# Antibody Fv variants against a Bacteroides heavy metal-binding domain-containing protein

The target was a heavy metal-binding domain-containing protein from Bacteroides.

Target sequence: MIDYSMLTKEGYFVTESNSVSFDYEAIGSIYAVEVGGWVSKDGRPEPTDLKEKYYINSNHKQVYQTPSLQKAYRNLANKLKSVGANGLINLKVNFTTDSSIGNPQKIVITGMAIKK

Starting Fv, numbered sequentially along each chain: VH: QVQLVQSGAEVKKPGSSVKVSCKASGGTFSNYEIGWVRQAPGQGLEWVGSVIPRFGITNYARKFQGRVTITADKSSNIAYMELTSLRFEDTAVYYCAREAKPKGERHVLIPLGGMDVWGQGTTVTVSS VL: QSALTQPPSASGSPGQSVTISCTGTYNDFGGETPVSWYQQHAGKVPKLMIFEDSKRPSGVPDRFSGSKSGNTASLTVSGLQAEDEADYYCSSFNLVKEERVFGGGTKLTVL

Modelled complex:
Amino acid sequence: MIDYSMLTKEGYFVTESNSVSFDYEAIGSIYAVEVGGWVSKDGRPEPTDLKEKYYINSNHKQVYQTPSLQKAYRNLANKLKSVGANGLINLKVNFTTDSSIGNPQKIVITGMAIKK
Amino acid sequence: QVQLVQSGAEVKKPGSSVKVSCKASGGTFSNYEIGWVRQAPGQGLEWVGSVIPRFGITNYARKFQGRVTITADKSSNIAYMELTSLRFEDTAVYYCAREAKPKGERHVLIPLGGMDVWGQGTTVTVSS
Amino acid sequence: QSALTQPPSASGSPGQSVTISCTGTYNDFGGETPVSWYQQHAGKVPKLMIFEDSKRPSGVPDRFSGSKSGNTASLTVSGLQAEDEADYYCSSFNLVKEERVFGGGTKLTVL
């Protein structure tokens, strides 16, 4: 189950469905992307290649940060506001992982911005 | 049919600026994204940036950030690209192009449909 | 550098099929952004040949076809004709960088 309460709490109509029972203006499709990555213990971003693994064991304290769904929704809310939307339909949330080393996880959120 | 008509060729000195215009005729571009693509002599296509005139939303290729400003005047159907601090390698043909609007959407907000209408190009030559 | 990799050249004889590849990074195609293809004859403006991976604009012959699988898109020109001799560019929108990117281009020669 996808929790999009961050959007609905701000007053946006949100659905994963591409059809609704009311009339609306289909403003346009929007997106938000967040990527994961390795950060130091103080939160600074670091490269994600294989050599960072050995770095964790010496004197640097890297941790992997998964993509932030909260930041993705915040970005999306900002985009909805910038185009005068009050709703988002056809919402899709994809969590992707890469099979190659050095390509961290990614969240891609897409949907159609509407005005009810 | 919509056509994009660009301003004429420019010869500029290094360190100066150029401003290229792109006017839509036979229609409006307010619901569309207008992109700018350049091509140096004998080279490939290189995206510079874009504007969504209705909302004033711009995107710039990182290579040009700090040197490029893209604007649009909705009332006149004219988009502008200004490039500053010109270098010899900025010598190119500069195209404006319109992103195709997805079916069933009022505006282009993500340029996913491809550039379906191109201006004739504006040659900018940077020489001393 | 170009974010999308194309072979610099391709060739075929009239009537044959030629496939031009376009390979991007994970972030270029991530399953979410479609590819478009452009044809450019010498001295001319680019022309959209394929959009949304495989769709043809009105007026583009059906011997031009496009596909995408993983991080690789392909343009296939079947029934090759002399007028197909041109440069071909793939393009996609990188959602992470928020930039449109083009391939380096492929010069197609008809032998």

All structures and binding effects below were predicted computationally, not measured.

## Heavy-chain E105G + I110A + light-chain V96F

This variant was predicted to bind far less readily than the starting design, which remained the incumbent. Heavy-chain E105 had hydrogen-bonded to target S29, while heavy-chain I110 had lain against target S29, I30 and Y31. No reliable pose emerged. Trimming both side chains plausibly removed support along that strand, although the bulkier light-chain F96 may also have interfered.

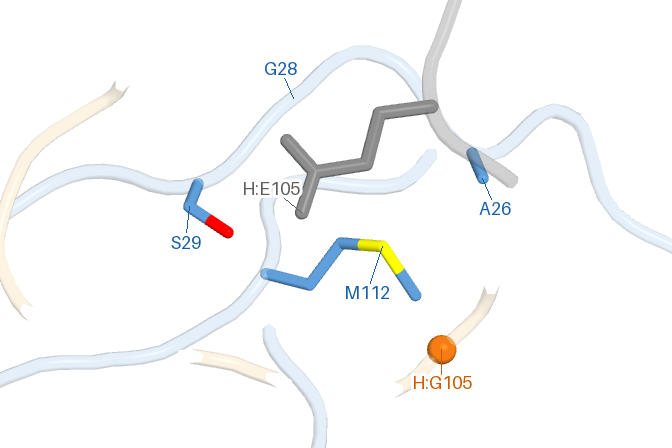
Heavy-chain E105G on the earlier pose, with the old residue gray, the new one orange and target G28, S29 and M112 blue. Only one of the repeated predictions is pictured each time, with dashes for its possible hydrogen bonds; a bond that most other predictions lack is treated as absent in the text.

## Heavy-chain G104R + H107R + light-chain F93L

With these replacements, the predicted hold on the target loosened. The pose shifted: heavy-chain R107 lost histidine's packing and backbone hydrogen bond with target I27, and heavy-chain E105 lost its bonds to target S29. Heavy-chain R104 only grazed the target, and light-chain L93 still met target Y31. A new salt bridge from heavy-chain R54 to target E25 apparently did not compensate.

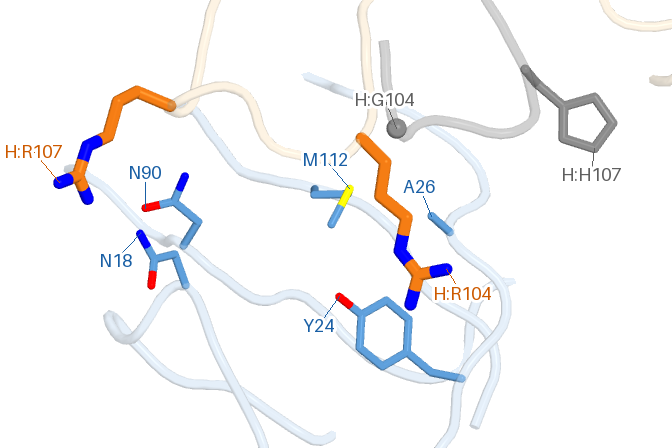
Heavy-chain G104R + H107R on the new pose, with target N18, Y24, A26, N90 and M112.

## Heavy-chain G104D + light-chain Y26R + L95P

In predicted binding, this was a large step backward from the incumbent. Light-chain Y26 had hydrogen-bonded to target T96, and light-chain L95 had covered target Y31 and V33. The variant could not be placed confidently. Proline may have distorted CDR-L3, or losing glycine may have strained CDR-H3.

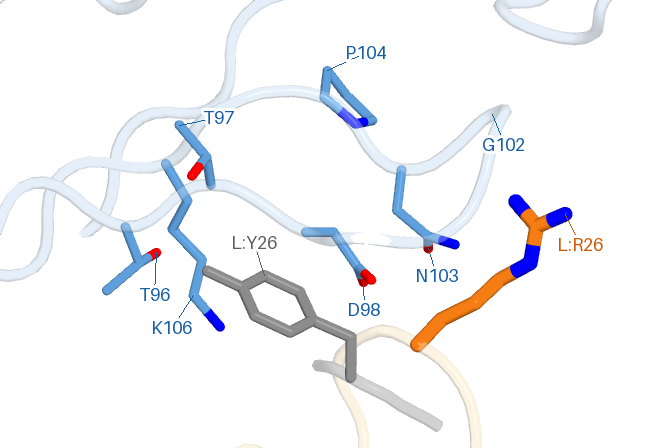
Light-chain Y26R on the earlier pose, with target T96, N103 and K106.

## Heavy-chain E105R + H107L + light-chain E32A

So altered, the binder was expected to engage the target much less readily. Its placement was uncertain. Arginine reversed the charge of the glutamate bonded to target S29, leucine changed the side chain against target I27, and alanine removed a polar group beside target N94. Any of these could have contributed.

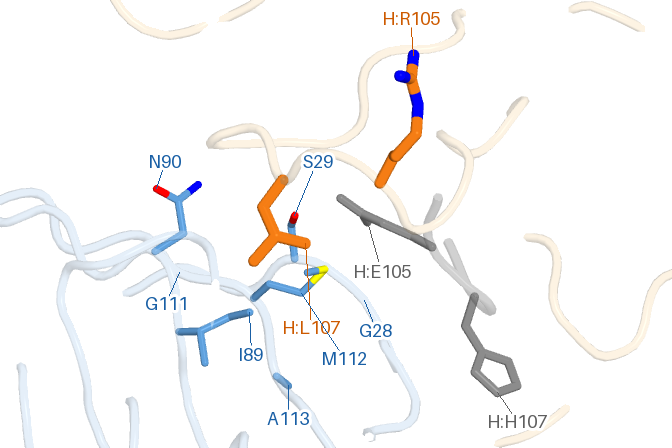
Heavy-chain E105R + H107L on the earlier pose, with target G28, S29, N90 and M112.

## Heavy-chain R106F + light-chain L95V + E98Y

With this set, the modelled hold weakened sharply. Heavy-chain R106 had formed a salt bridge with target E25, and light-chain E98 another with target K79. Neutral aromatic residues could supply neither charge, which may explain why no dependable pose was found.

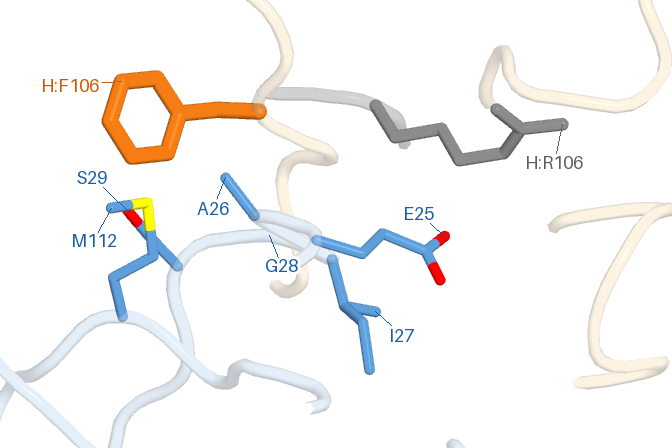
Heavy-chain R106F on the earlier pose, with target E25, A26 and I27.

## Heavy-chain E105V + light-chain Y26N + E98W

For computed binding, this variant was a major setback. Valine lacked the polar group that heavy-chain E105 had offered target S29, and tryptophan could not reproduce the salt bridge from light-chain E98 to target K79. Without a trustworthy pose, both explanations remained tentative.

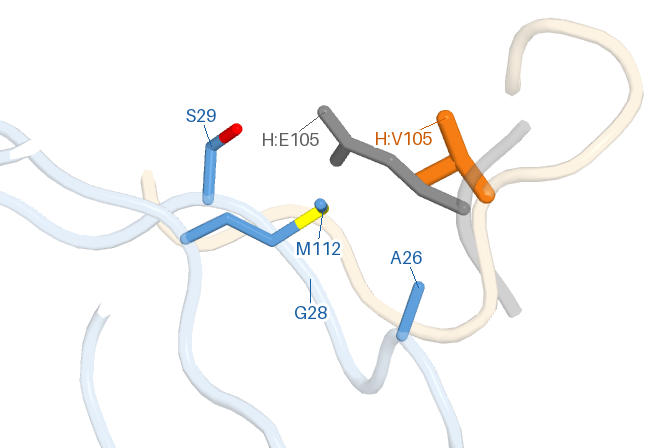
Heavy-chain E105V on the earlier pose, with target G28, S29 and M112.

## Heavy-chain E33R + A100K + R106K

Carrying these replacements, the binder was predicted to bind more readily and became the incumbent. Heavy-chain K106 kept the salt bridge to target E25 and the backbone hydrogen bond to target A26, and added packing and a backbone bond with target I27. Lysine may have let the loop settle along the strand while preserving its charge.

Heavy-chain positions 33 and 100 made no persistent target contact before or after, but indirect effects could not be excluded. Light-chain Y26 lost its packing on target T96, and light-chain N27 its hydrogen bond to target K106.

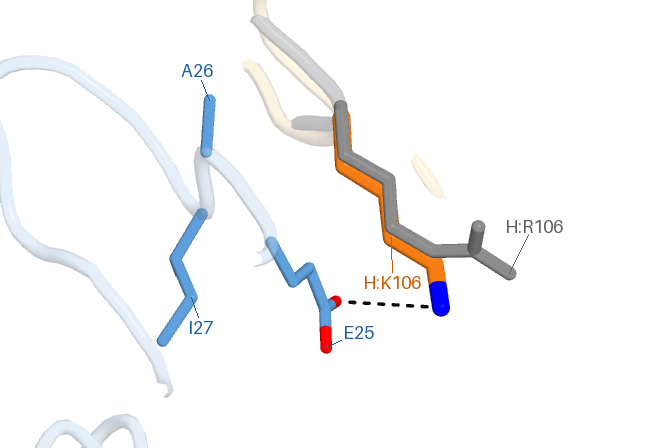
Heavy-chain R106K with target E25, A26 and I27.

## Heavy-chain E105L + I110Q + light-chain Y26D

Here the predicted hold loosened greatly. Leucine removed the carboxylate facing target S29, while glutamine put a polar group where isoleucine had rested against target I30 and Y31. Light-chain Y26 had only brushed target N103, making the heavy-chain replacements likelier causes, though no credible pose was available to check.

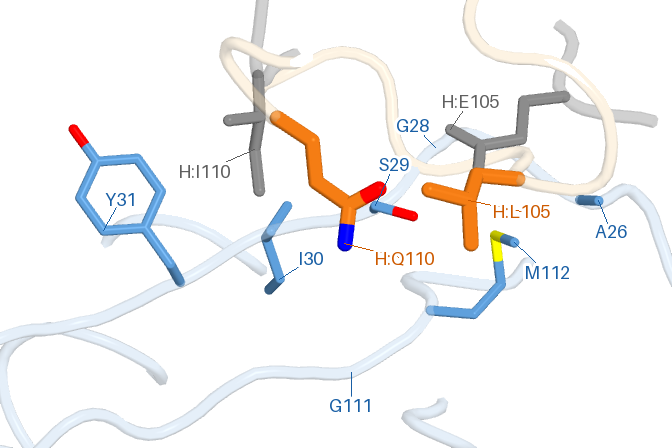
Heavy-chain E105L + I110Q on the earlier pose, with target S29, I30, Y31 and M112.

## Heavy-chain K106F + H107I + I110S

In modelled binding, this variant fell far behind the incumbent. Backbone hydrogen bonds to target A26 and I27 survived, but heavy-chain F106 lost the salt bridge to target E25. Heavy-chain I107 no longer packed against target I27, and heavy-chain S110 reached only target S29. Light-chain F93 and E98 also lost packing against target Y31. Backbone pairing thus appeared insufficient without side-chain support.

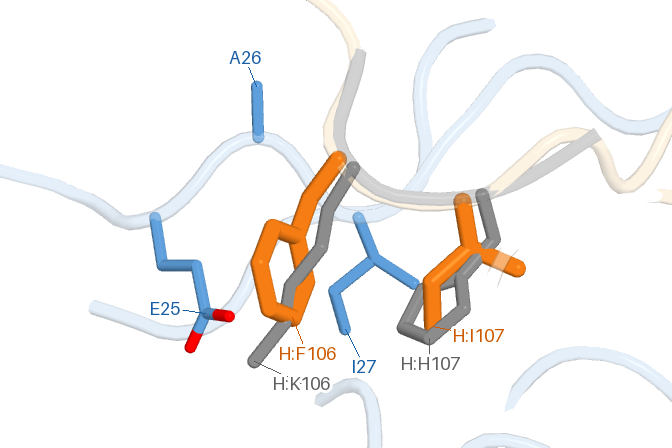
Heavy-chain K106F + H107I with target E25, A26 and I27.

## Heavy-chain L109P + light-chain N27W + L95Y

This binder was expected to bind far less readily. Heavy-chain L109 had nestled against target G28, I30 and V83, bridging strand and helix. Proline may have shortened that reach and bent the loop, while the larger light-chain rings may have crowded target N103 and Y31. The new arrangement remained unresolved.

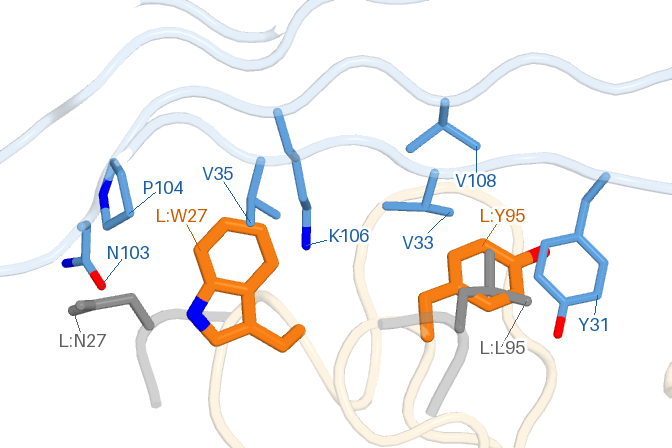
Light-chain N27W + L95Y on the earlier pose, with target Y31, V33 and N103.

## Heavy-chain K106R + L109N + light-chain Y26K

With these replacements, the computed hold slackened markedly, and no convincing pose emerged. Arginine at heavy-chain 106 had already paired with target E25 in the starting design, so the reversion seemed an incomplete explanation. Polar asparagine facing hydrophobic target I30 and V83 was a plausible further cause.

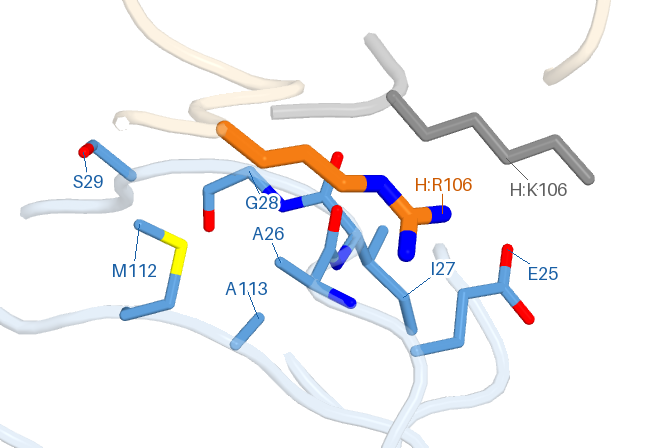
Heavy-chain K106R on the earlier pose, with target E25, A26 and I27.

## Heavy-chain T28N + Y32L + H107Y

In predicted binding, this variant improved on the incumbent and succeeded it. Heavy-chain Y107 retained histidine's backbone hydrogen bond and packing with target I27, while heavy-chain positions 28 and 32 had no lasting target contact in either form. The larger ring may have fitted better, but the contacts did not explain the gain.

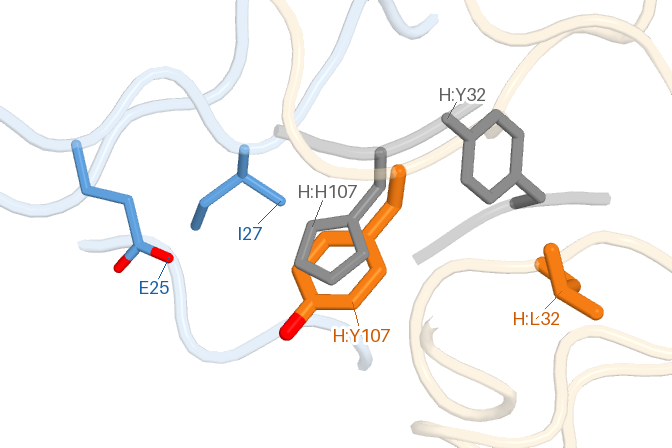
Heavy-chain Y32L + H107Y with target E25 and I27.

## Heavy-chain E105D + Y107F + light-chain L95I

Thus modified, the binder was predicted to bind less readily. Heavy-chain D105 kept the hydrogen bonds to target S29 but lost packing against target S29 and M112, and heavy-chain L109 exchanged target I30 for S29. Heavy-chain F107 preserved the contacts with target I27, and light-chain I95 gained target V33 and V108. Aspartate's shorter reach may have outweighed the added packing.

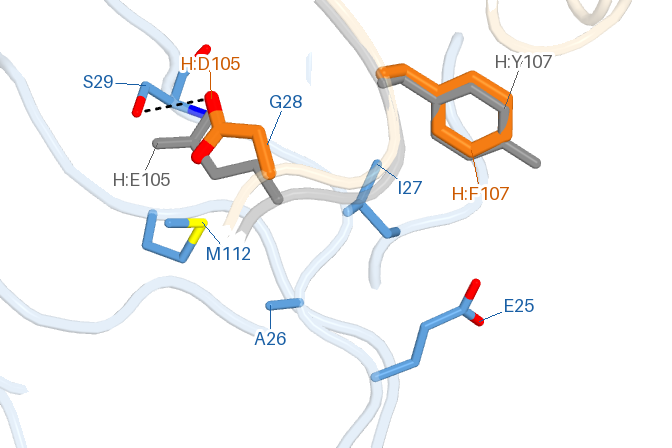
Heavy-chain E105D + Y107F with target I27, G28, S29 and M112.

## Heavy-chain G104F + K106N + light-chain L95I

With this combination, the expected hold loosened severely. Asparagine could not maintain the salt bridge to target E25, and phenylalanine introduced bulk where glycine had skimmed target A26. Either could have unseated CDR-H3, but the pose was too uncertain to tell.

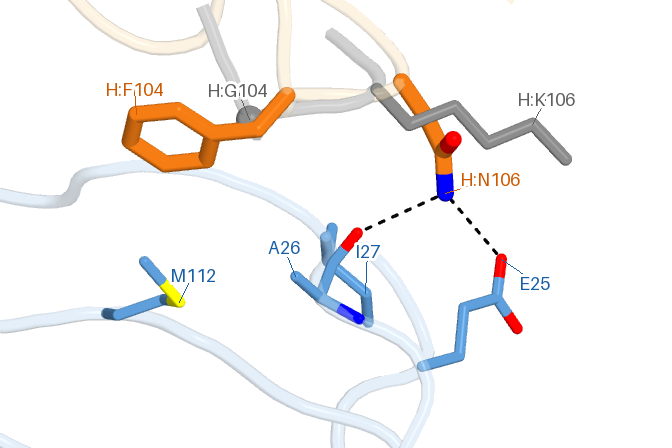
Heavy-chain G104F + K106N with target E25, A26, I27 and M112.

## Heavy-chain Y107R + light-chain Y26T + N27H

In computed binding, this was a long step backward. No reliable pose showed what replaced the packing of heavy-chain Y107 against target I27 or of light-chain Y26 against target N103. Both variants with arginine at heavy-chain 107 had now lost ground, suggesting a poor fit there, although neither isolated it.

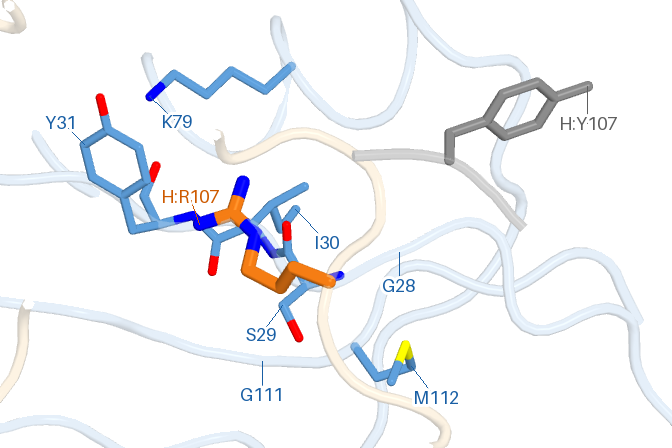
Heavy-chain Y107R on the earlier pose, with target G28, S29, I30 and Y31.

## Final design and target preferences

The best design carried heavy-chain T28N + Y32L + E33R + A100K + R106K + H107Y and an unchanged light chain. It was predicted to bind far better than the start, with moderate confidence in its interface.

Final sequence: VH: QVQLVQSGAEVKKPGSSVKVSCKASGGNFSNLRIGWVRQAPGQGLEWVGSVIPRFGITNYARKFQGRVTITADKSSNIAYMELTSLRFEDTAVYYCAREKKPKGEKYVLIPLGGMDVWGQGTTVTVSS VL: QSALTQPPSASGSPGQSVTISCTGTYNDFGGETPVSWYQQHAGKVPKLMIFEDSKRPSGVPDRFSGSKSGNTASLTVSGLQAEDEADYYCSSFNLVKEERVFGGGTKLTVL

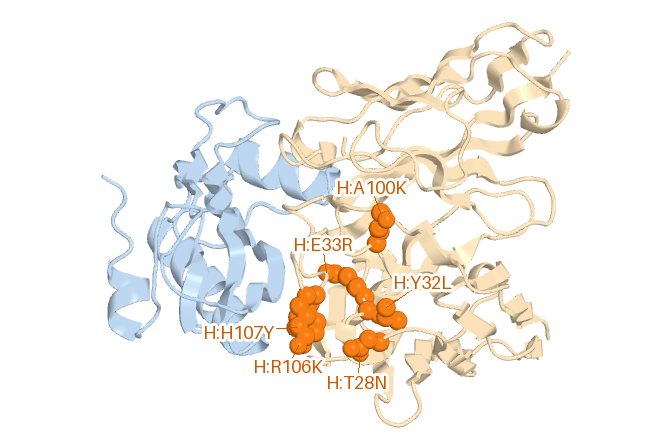
The final complex, with the target pale blue, the binder pale orange and side chains differing from the start as orange spheres.

The predictions favored a CDR-H3 running along target E25 to Y31, pairing backbones with A26 and I27. On the heavy chain, they favored glutamate at 105 to reach target S29 and M112, a positive residue at 106 for target E25, and an aromatic ring at 107 against target I27. Hydrophobic heavy-chain L109, I110 and F55 together covered target I30, Y31 and V83. Light-chain F93, L95 and E98 gathered around target Y31, with E98 also pairing with target K79.

Because replacements always came in groups, these preferences remained inferences. The predictions argued against removing the salt-bridging charges, shortening heavy-chain E105, replacing heavy-chain G104, placing arginine at heavy-chain 107, or putting small, polar or proline residues at heavy-chain 109 and 110.